# Nanobody design against an SCP2 domain-containing protein from Thermotogota

Target sequence: MTAEKIARIIKEHFDEISVGDFSGTFQIIVHGETSEAFSFIFSEGKMEFAKGKIDNPDCTIETDEATFQALLEGTKRPMAAFMTGKLKVTGNLDLALKFGQMLG

Starting nanobody (numbered sequentially, like the target): QVQLQESGGGLVQAGGSLRLSCTYSGQTSSIFPAGWFRQAPGKERETVATIVFEYNYIQYADAVKGRFTISRDNAKDTVYLEMNSLKPEDTAVYYCASVTPDYDGRFKINWGQGTQVTVSS

Computed backbone of the complex, before any changes:
């Protein structure tokens, strides 16, 4: 899975988000043959997505490549993946829930 | 430390209704997810409904939308699944689950023992 494909999907999902004052930083880690790290930063009515790690994210979400692909394809919902142990969440659960609601 | 106990399962004819209850004991919070899951013989456990009570974030599996309703009674620490227009394909063991804090900023999923729902045609 490429950063370009992920960025395209994220842009498509976030056109519907009207929570302009939402702010928070998210580290997403996808485990496969190698681990890939991505960051998602909401600030000042803007959303920034990038490859790489960030310092002290509000929330870290870890998953495997199969689960991440299923979430992007819409065959698995974020809350279902979380409650079945396929998403490991560390940090601010409240922000993670709001982030998951935006994606699903 | 959270214990979950399901009740309300049983045998019902197609088109009928059942109400499942899940009673929590121990420390819980309205911001933590809770939900109902089911497992039919020979199949993997699947999501039925999930809820975060504080924000009224409710999701249903497509197969149950419009027929099932998840709700909570805060006074009794109980989560309900109201099942209407039941079909034979709803036959399964139904499990409730909740999320609680673990260690180091992590969270864990707590499961009940399950209650059997059988829908005859």
């Amino acid at each position: 899975m490429t950063a370009e494909k992920i960025a395209r999907i994220i842009k498509e999902h976030f056109d519907e988000i009207s929570v302009g004052d939402f702010s928070g930083t998210f580290q997403i880690i996808v485990h496969g043959e190698t681990s890939e790290a991505f960051s998602f930063i909401f600030s000042e009515g803007k959303m920034e997505f990038a490859k790489g790690k960030i310092d002290n994210p509000d929330c870290t979400i870890e998953t495997d490549e199969a689960t991440f692909q299923a979430l992007l394809e819409g065959t698995k919902r974020p809350m279902a993946a979380f409650m079945t142990g396929k998403l490991k969440v560390t940090g601010n659960l409240d922000l993670a829930l709001k982030f998951g609601q935006m994606l699903g | 430390q959270v214990q979950l106990q399901e009740s309300g399962g049983g045998l019902v004819q197609a088109g009928g209704s059942l109400r499942l209850s899940c009673t929590y004991s121990g420390q819980t919070s309205s911001i933590f997810p809770a939900g109902w899951f089911r497992q039919a013989p020979g199949k993997e456990r699947e999501t039925v409904a999930t809820i975060v009570f504080e924000y009224n974030y409710i999701q249903y599996a497509d197969a149950v939308k419009g027929r099932f309703t998840i709700s909570r009674d805060n006074a009794k620490d109980t989560v309900y699944l109201e099942m209407n227009s039941l079909k034979p394909e709803d036959t399964a063991v139904y499990y409730c689950a909740s999320v609680t804090p673990d260690y180091d900023g992590r969270f864990k999923i707590n499961w009940g023992q399950g209650t059997q729902v059988t829908v005859s045609s």

All structures and binding outcomes here were computed, and none was checked by experiment.

## 1. I31Y, V52T and D104E

Under I31Y, V52T and D104E, predicted binding was worse. Binder V52 in CDR2 had rested against target M79 and L97, while I31 (CDR1) and D104 (CDR3) only grazed target L97 and T90, respectively. Threonine may have been too polar for that hydrophobic patch, but the variant had no reliable pose and the replacements could not be separated.

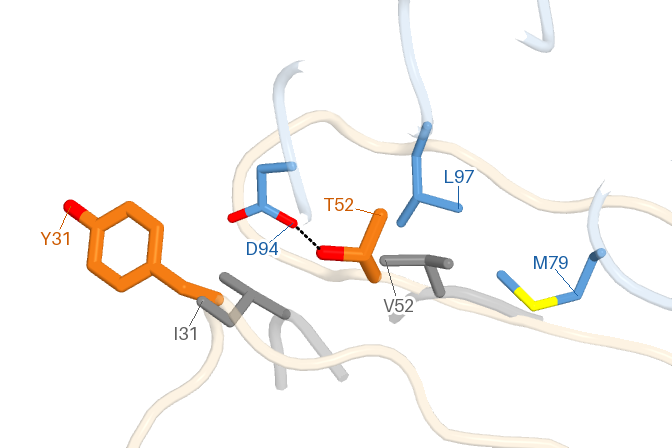
V52T and I31Y near target M79, D94 and L97, with old side chains gray, new ones orange and target residues blue. The close-ups each come from a single predicted structure, whose polar contacts are dashed; the description keeps to bonds found in a majority of the models.

## 2. Q59Y and G105L

With Q59Y and G105L, the binder ended up binding much worse in the prediction. Binder Q59 in CDR2 had lain against target R77, and G105 in CDR3 had formed a backbone-to-backbone hydrogen bond with target loop residue G91. No dependable pose emerged. Leucine might have crowded that close approach, though tyrosine could also have contributed.

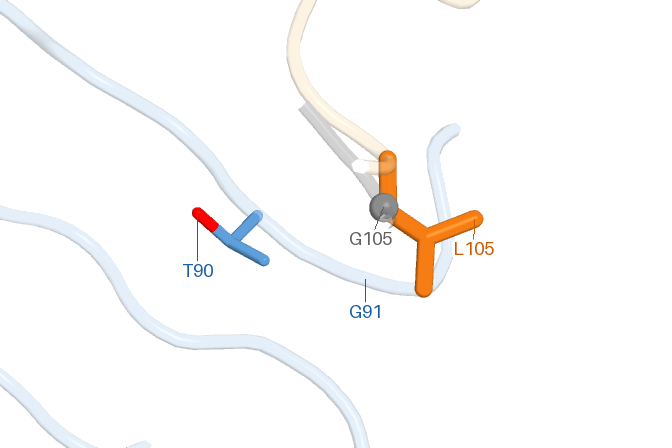
G105L beside target T90 and G91.

## 3. F32S, G105S and F107L

The F32S, G105S and F107L variant showed reduced predicted binding. Binder F32 (CDR1) and F107 (CDR3) had both contacted target L93, with F107 also reaching V89. Removing both rings probably cost hydrophobic contact, and serine may have disturbed the backbone pairing with target G91, but the complex could not be modelled with confidence.

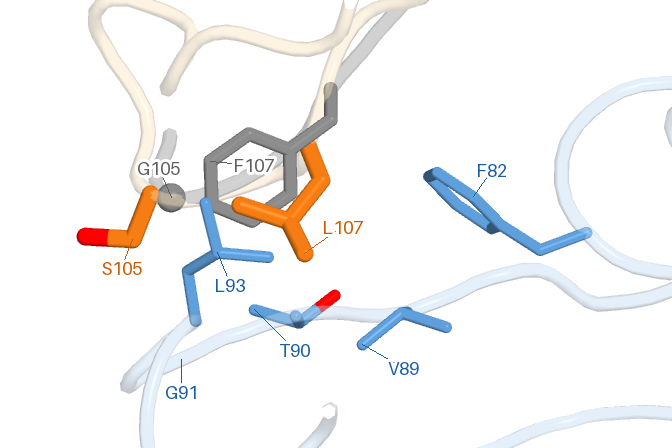
F107L and G105S near target F82, V89, T90, G91 and L93.

## 4. V52D

Relative to the working design, still the starting nanobody, V52D sharply lowered predicted affinity. Although no reliable pose resulted, this lone replacement showed that the position mattered. Valine had suited target M79 and L97, whereas aspartate would probably have had to shed water against these nonpolar side chains with nothing to offset its charge.

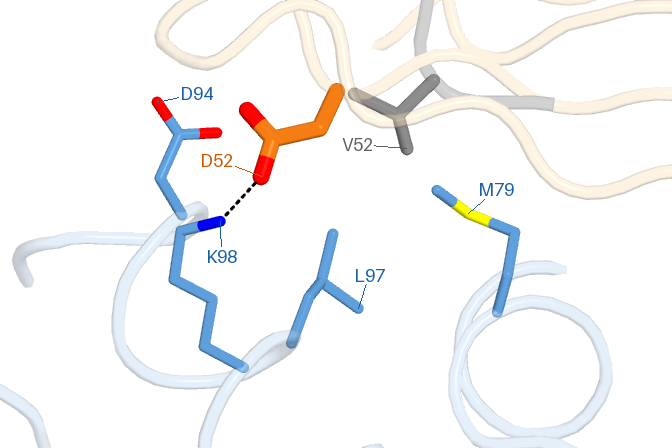
V52D near target M79, D94, L97 and K98.

## 5. Y57F

Under Y57F, predicted binding was better. Binder Y57 in CDR2 had leaned on target helix residue Q101; phenylalanine kept that contact and added K98, while binder P33 lost contact with target M79. The hydroxyl had made no hydrogen bond to the target, and removing it may have let the ring settle against the lysine's hydrocarbon chain. This variant became the working design.

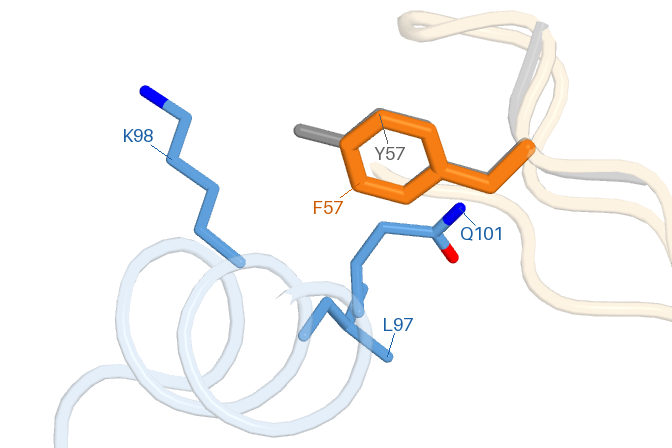
Y57F beside target L97, K98 and Q101.

## 6. F57A, G105L and F107W

As for F57A, G105L and F107W, the binder was predicted to bind far worse, with no trustworthy pose. Alanine removed the ring lying on target K98 and Q101, while the other replacements added bulk near target G91, V89 and L93. Lost contact, crowding or both could have been responsible.

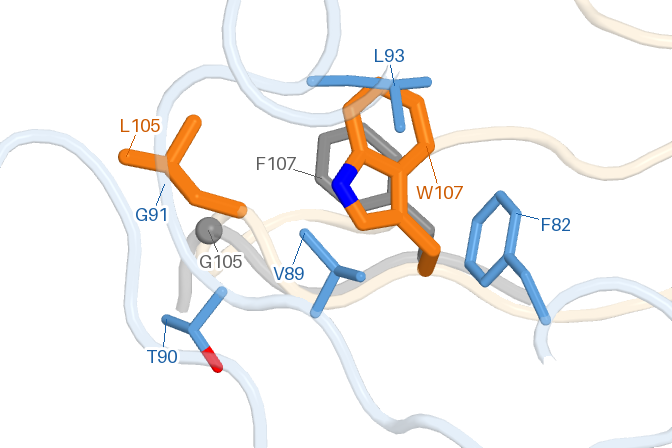
F107W and G105L laid onto the earlier design's pose, near target F82, V89, T90, G91 and L93.

## 7. Y55F

The Y55F variant showed weaker predicted binding. Binder Y55 in CDR2 had rested on target D94 and K98 and hydrogen-bonded to D94. Phenylalanine preserved the packing but not the bond, which suggested that the target's carboxylate benefited from a polar partner. The working design kept Y55.

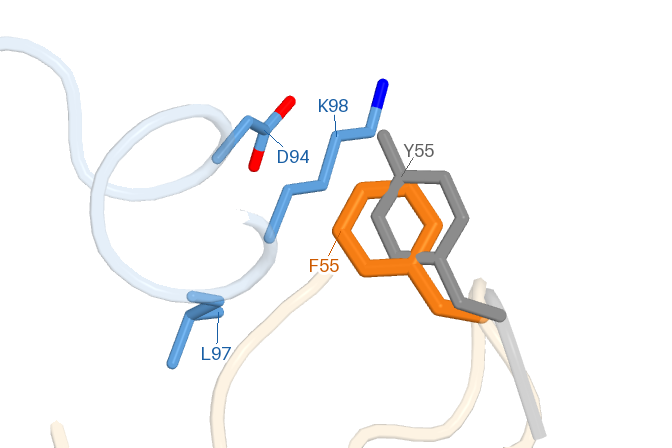
Y55F beside target D94, L97 and K98.

## 8. I31M and T50Y

Against the working design, I31M and T50Y greatly lowered predicted affinity. In that design, binder I31 had contacted target D94, and T50 in CDR2 had contacted target M79. Tyrosine may not have fitted the space that held threonine, but without a credible pose neither replacement could be singled out.

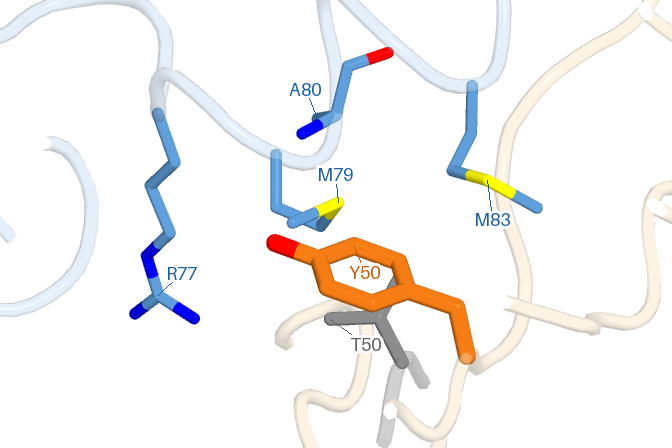
T50Y near target R77, M79, A80 and M83.

## 9. I31K, G35W and F107L

Under I31K, G35W and F107L, predicted binding was much worse, and the pose was unresolved. Binder G35 in CDR1 had only brushed target M83, so tryptophan added considerable bulk there, while leucine removed the ring from target V89 and L93. Any attraction between the new lysine and target D94 was apparently insufficient.

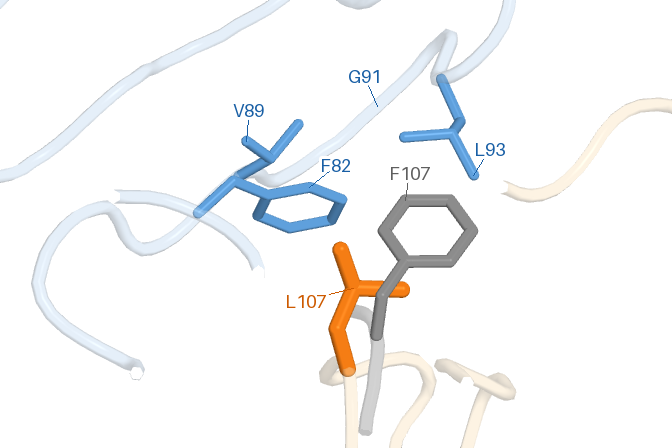
F107L laid onto the earlier design's pose, near target F82, V89, G91 and L93.

## 10. G35V and I109L

Given G35V and I109L, the binder ended up with far weaker predicted binding. Binder I109 in CDR3 had pressed against target M83, the residue that G35 skimmed. Both replacements were nonpolar, so shape around the methionine was a plausible problem, although no reliable pose was available to support this.

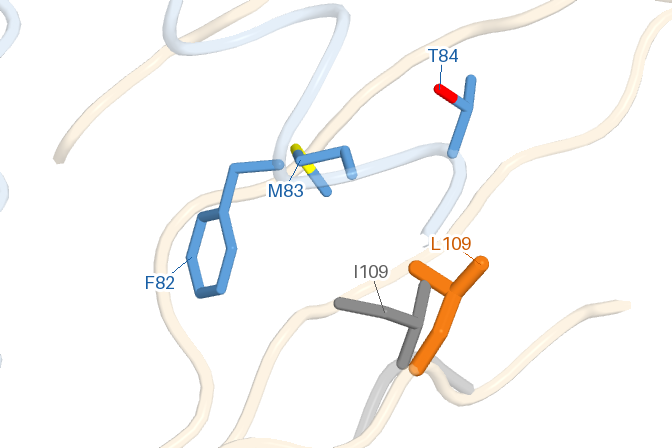
I109L laid onto the earlier design's pose, near target F82, M83 and T84.

## 11. I31M, V52T and G105A

The I31M, V52T and G105A variant showed greatly reduced predicted binding. The original binder residues had met target D94, L97 and G91, respectively. These modest changes left no convincing pose, consistent with little tolerance at binder positions 52 or 105, though their effects were not isolated.

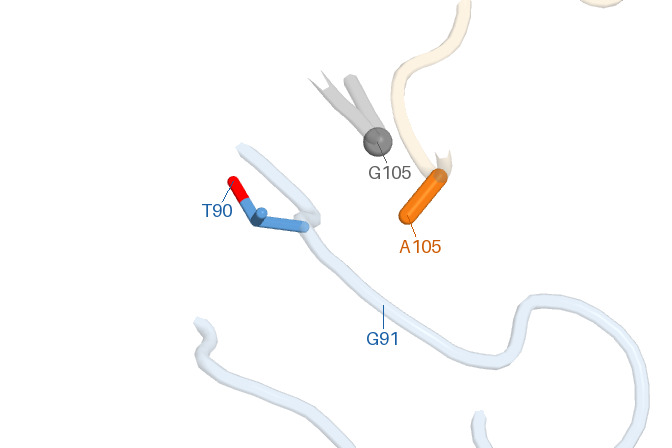
G105A beside target T90 and G91.

## 12. G105P

Compared with the working design, G105P alone steeply lowered predicted affinity and gave no dependable pose. Proline restricts the backbone and lacks an amide hydrogen, and either could have broken the pairing with target G91. Since variants with leucine, serine or alanine here had also lost ground, glycine's small size or flexibility seemed important.

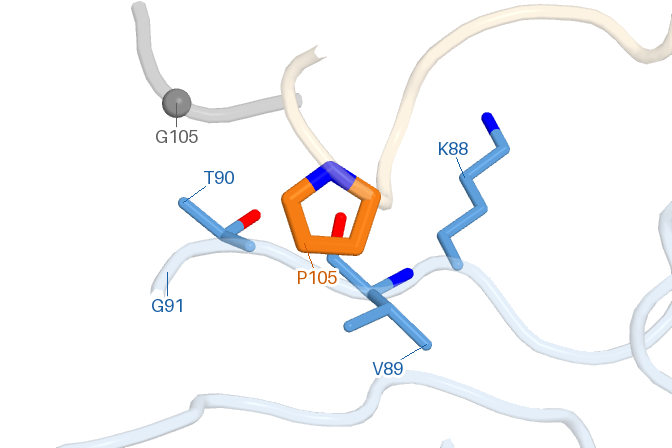
G105P laid onto the earlier design's pose, near target K88, V89, T90 and G91.

## 13. P33D, G35K and F57L

Under P33D, G35K and F57L, predicted binding was far worse. Binder P33 in CDR1 had lightly touched target M83, L93 and L97, and G35 had lain near M83. Charges probably suited this greasy surface poorly, and leucine also removed the ring from target K98 and Q101. With no reliable pose, the cause remained uncertain.

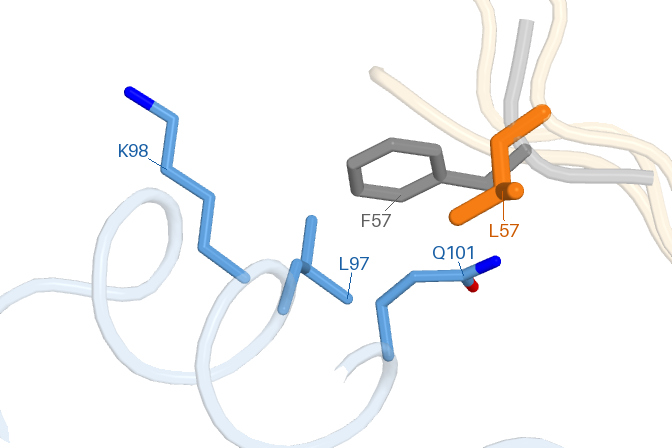
F57L laid onto the earlier design's pose, near target L97, K98 and Q101.

## 14. V52W and F57S

As for V52W and F57S, the binder was expected to bind much worse, and it could not be placed with confidence. Tryptophan may have been too large for valine's spot against target L97, while serine offered little surface to target K98 and Q101.

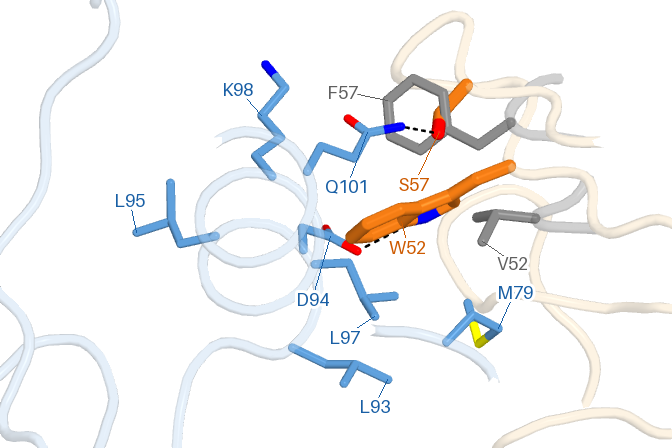
V52W and F57S near target M79, L93, D94, L95, L97, K98 and Q101.

## 15. E54K and F107Y

The E54K and F107Y variant showed improved predicted binding. Binder E54 in CDR2 had made no lasting target contact, whereas lysine formed a salt bridge with target D94. Tyrosine retained phenylalanine's contacts with target V89 and L93 and added hydrogen bonds to the backbone of G91 and L93. Either replacement could have driven the gain.

Elsewhere, binder P33 regained target M79 and Y55 hydrogen-bonded to target K98. Binder F57 lost K98, and target R77 lost a hydrogen bond from binder Y60's backbone and a salt bridge with binder D62. This variant became the working design.

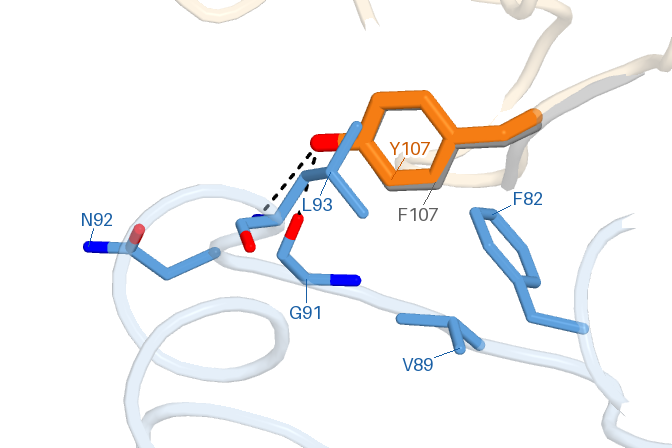
F107Y near target F82, V89, G91, N92 and L93.

## 16. Y55F, N56G and I109T

From that baseline, Y55F, N56G and I109T raised predicted affinity. Binder T109 still packed against target M83 and added a hydrogen bond to its backbone. F55 stayed against target D94 and K98 but lost the hydrogen bonds to them, and CDR2 position 56 had no stable contact before or after. Binder I31 and Q59 lost target D94 and R77, respectively.

Y55F had hurt on its own earlier. Binder K54 may now have satisfied target D94, or the other replacements may have outweighed the cost. All three were carried into the working design.

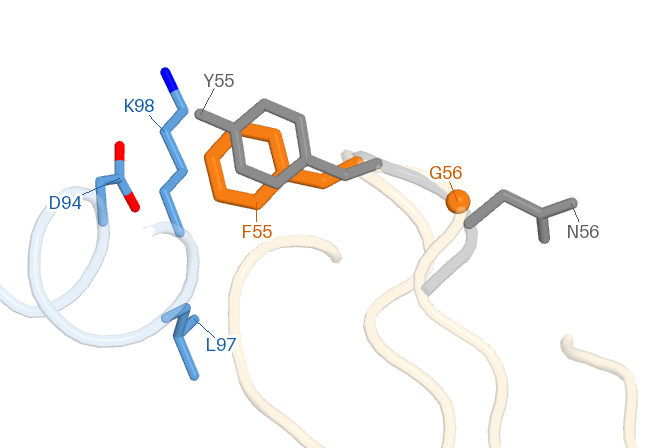
Y55F and N56G near target D94, L97 and K98.

## 17. Y107R

Under Y107R, predicted binding was much worse. Binder Y107 had nestled against target F82, V89 and L93 and hydrogen-bonded to the G91 backbone; arginine kept only F82. Binder G105 also lost its bond to target G91, and P33 lost target L97. A flexible, charged side chain apparently could not substitute for the ring at this hydrophobic site.

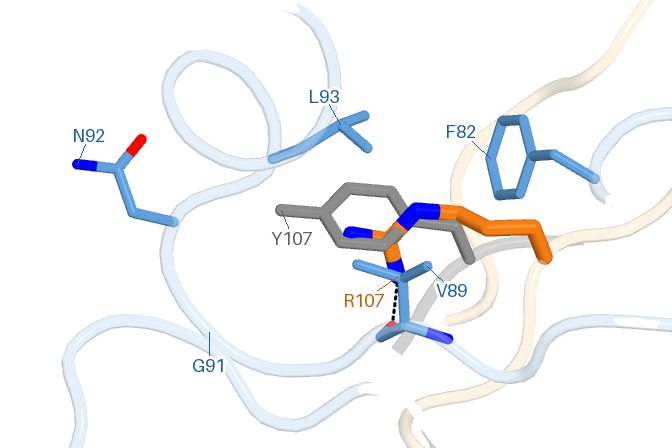
Y107R near target F82, V89, G91, N92 and L93.

## The final design

Variant 16 was the best overall, carrying E54K, Y55F, N56G, Y57F, F107Y and I109T. Its predicted binding was far better than the starting nanobody's, and its interface was modelled with confidence.

Final sequence: QVQLQESGGGLVQAGGSLRLSCTYSGQTSSIFPAGWFRQAPGKERETVATIVFKFGFIQYADAVKGRFTISRDNAKDTVYLEMNSLKPEDTAVYYCASVTPDYDGRYKTNWGQGTQVTVSS

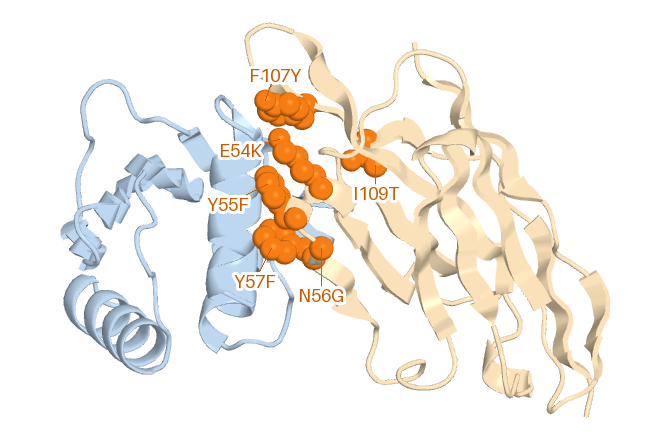
The final complex, with the target pale blue, the binder pale orange and side chains that differ from the start as orange spheres.

## What the predictions favored

The predictions favored close nonpolar contact with target M79, F82, M83, V89, L93 and L97. Binder V52 and Y107 had the clearest support, with a compact hydrophobic side chain at 52 and a ring at 107 whose hydroxyl could reach the target backbone. Binder F32, P33, F37, T50 and V99 also covered this surface, though none was tested alone. Glycine at binder position 105 maintained the backbone pairing with target G91.

Around target D94, K98 and Q101, the favored arrangement was binder rings at 55 and 57, with phenylalanine preferred at 57, plus a polar partner for D94 from Y55 or K54. Binder T109 paired packing with a hydrogen bond at target M83, although its benefit, like that of K54, was never isolated.

The predictions argued against charge at binder positions 52 and 107, replacing G105, and leaving target D94 without a polar partner. Less directly, because the evidence came from combined replacements, they discouraged extra bulk at binder positions 35, 50 and 52, and losing the rings at 32 and 57.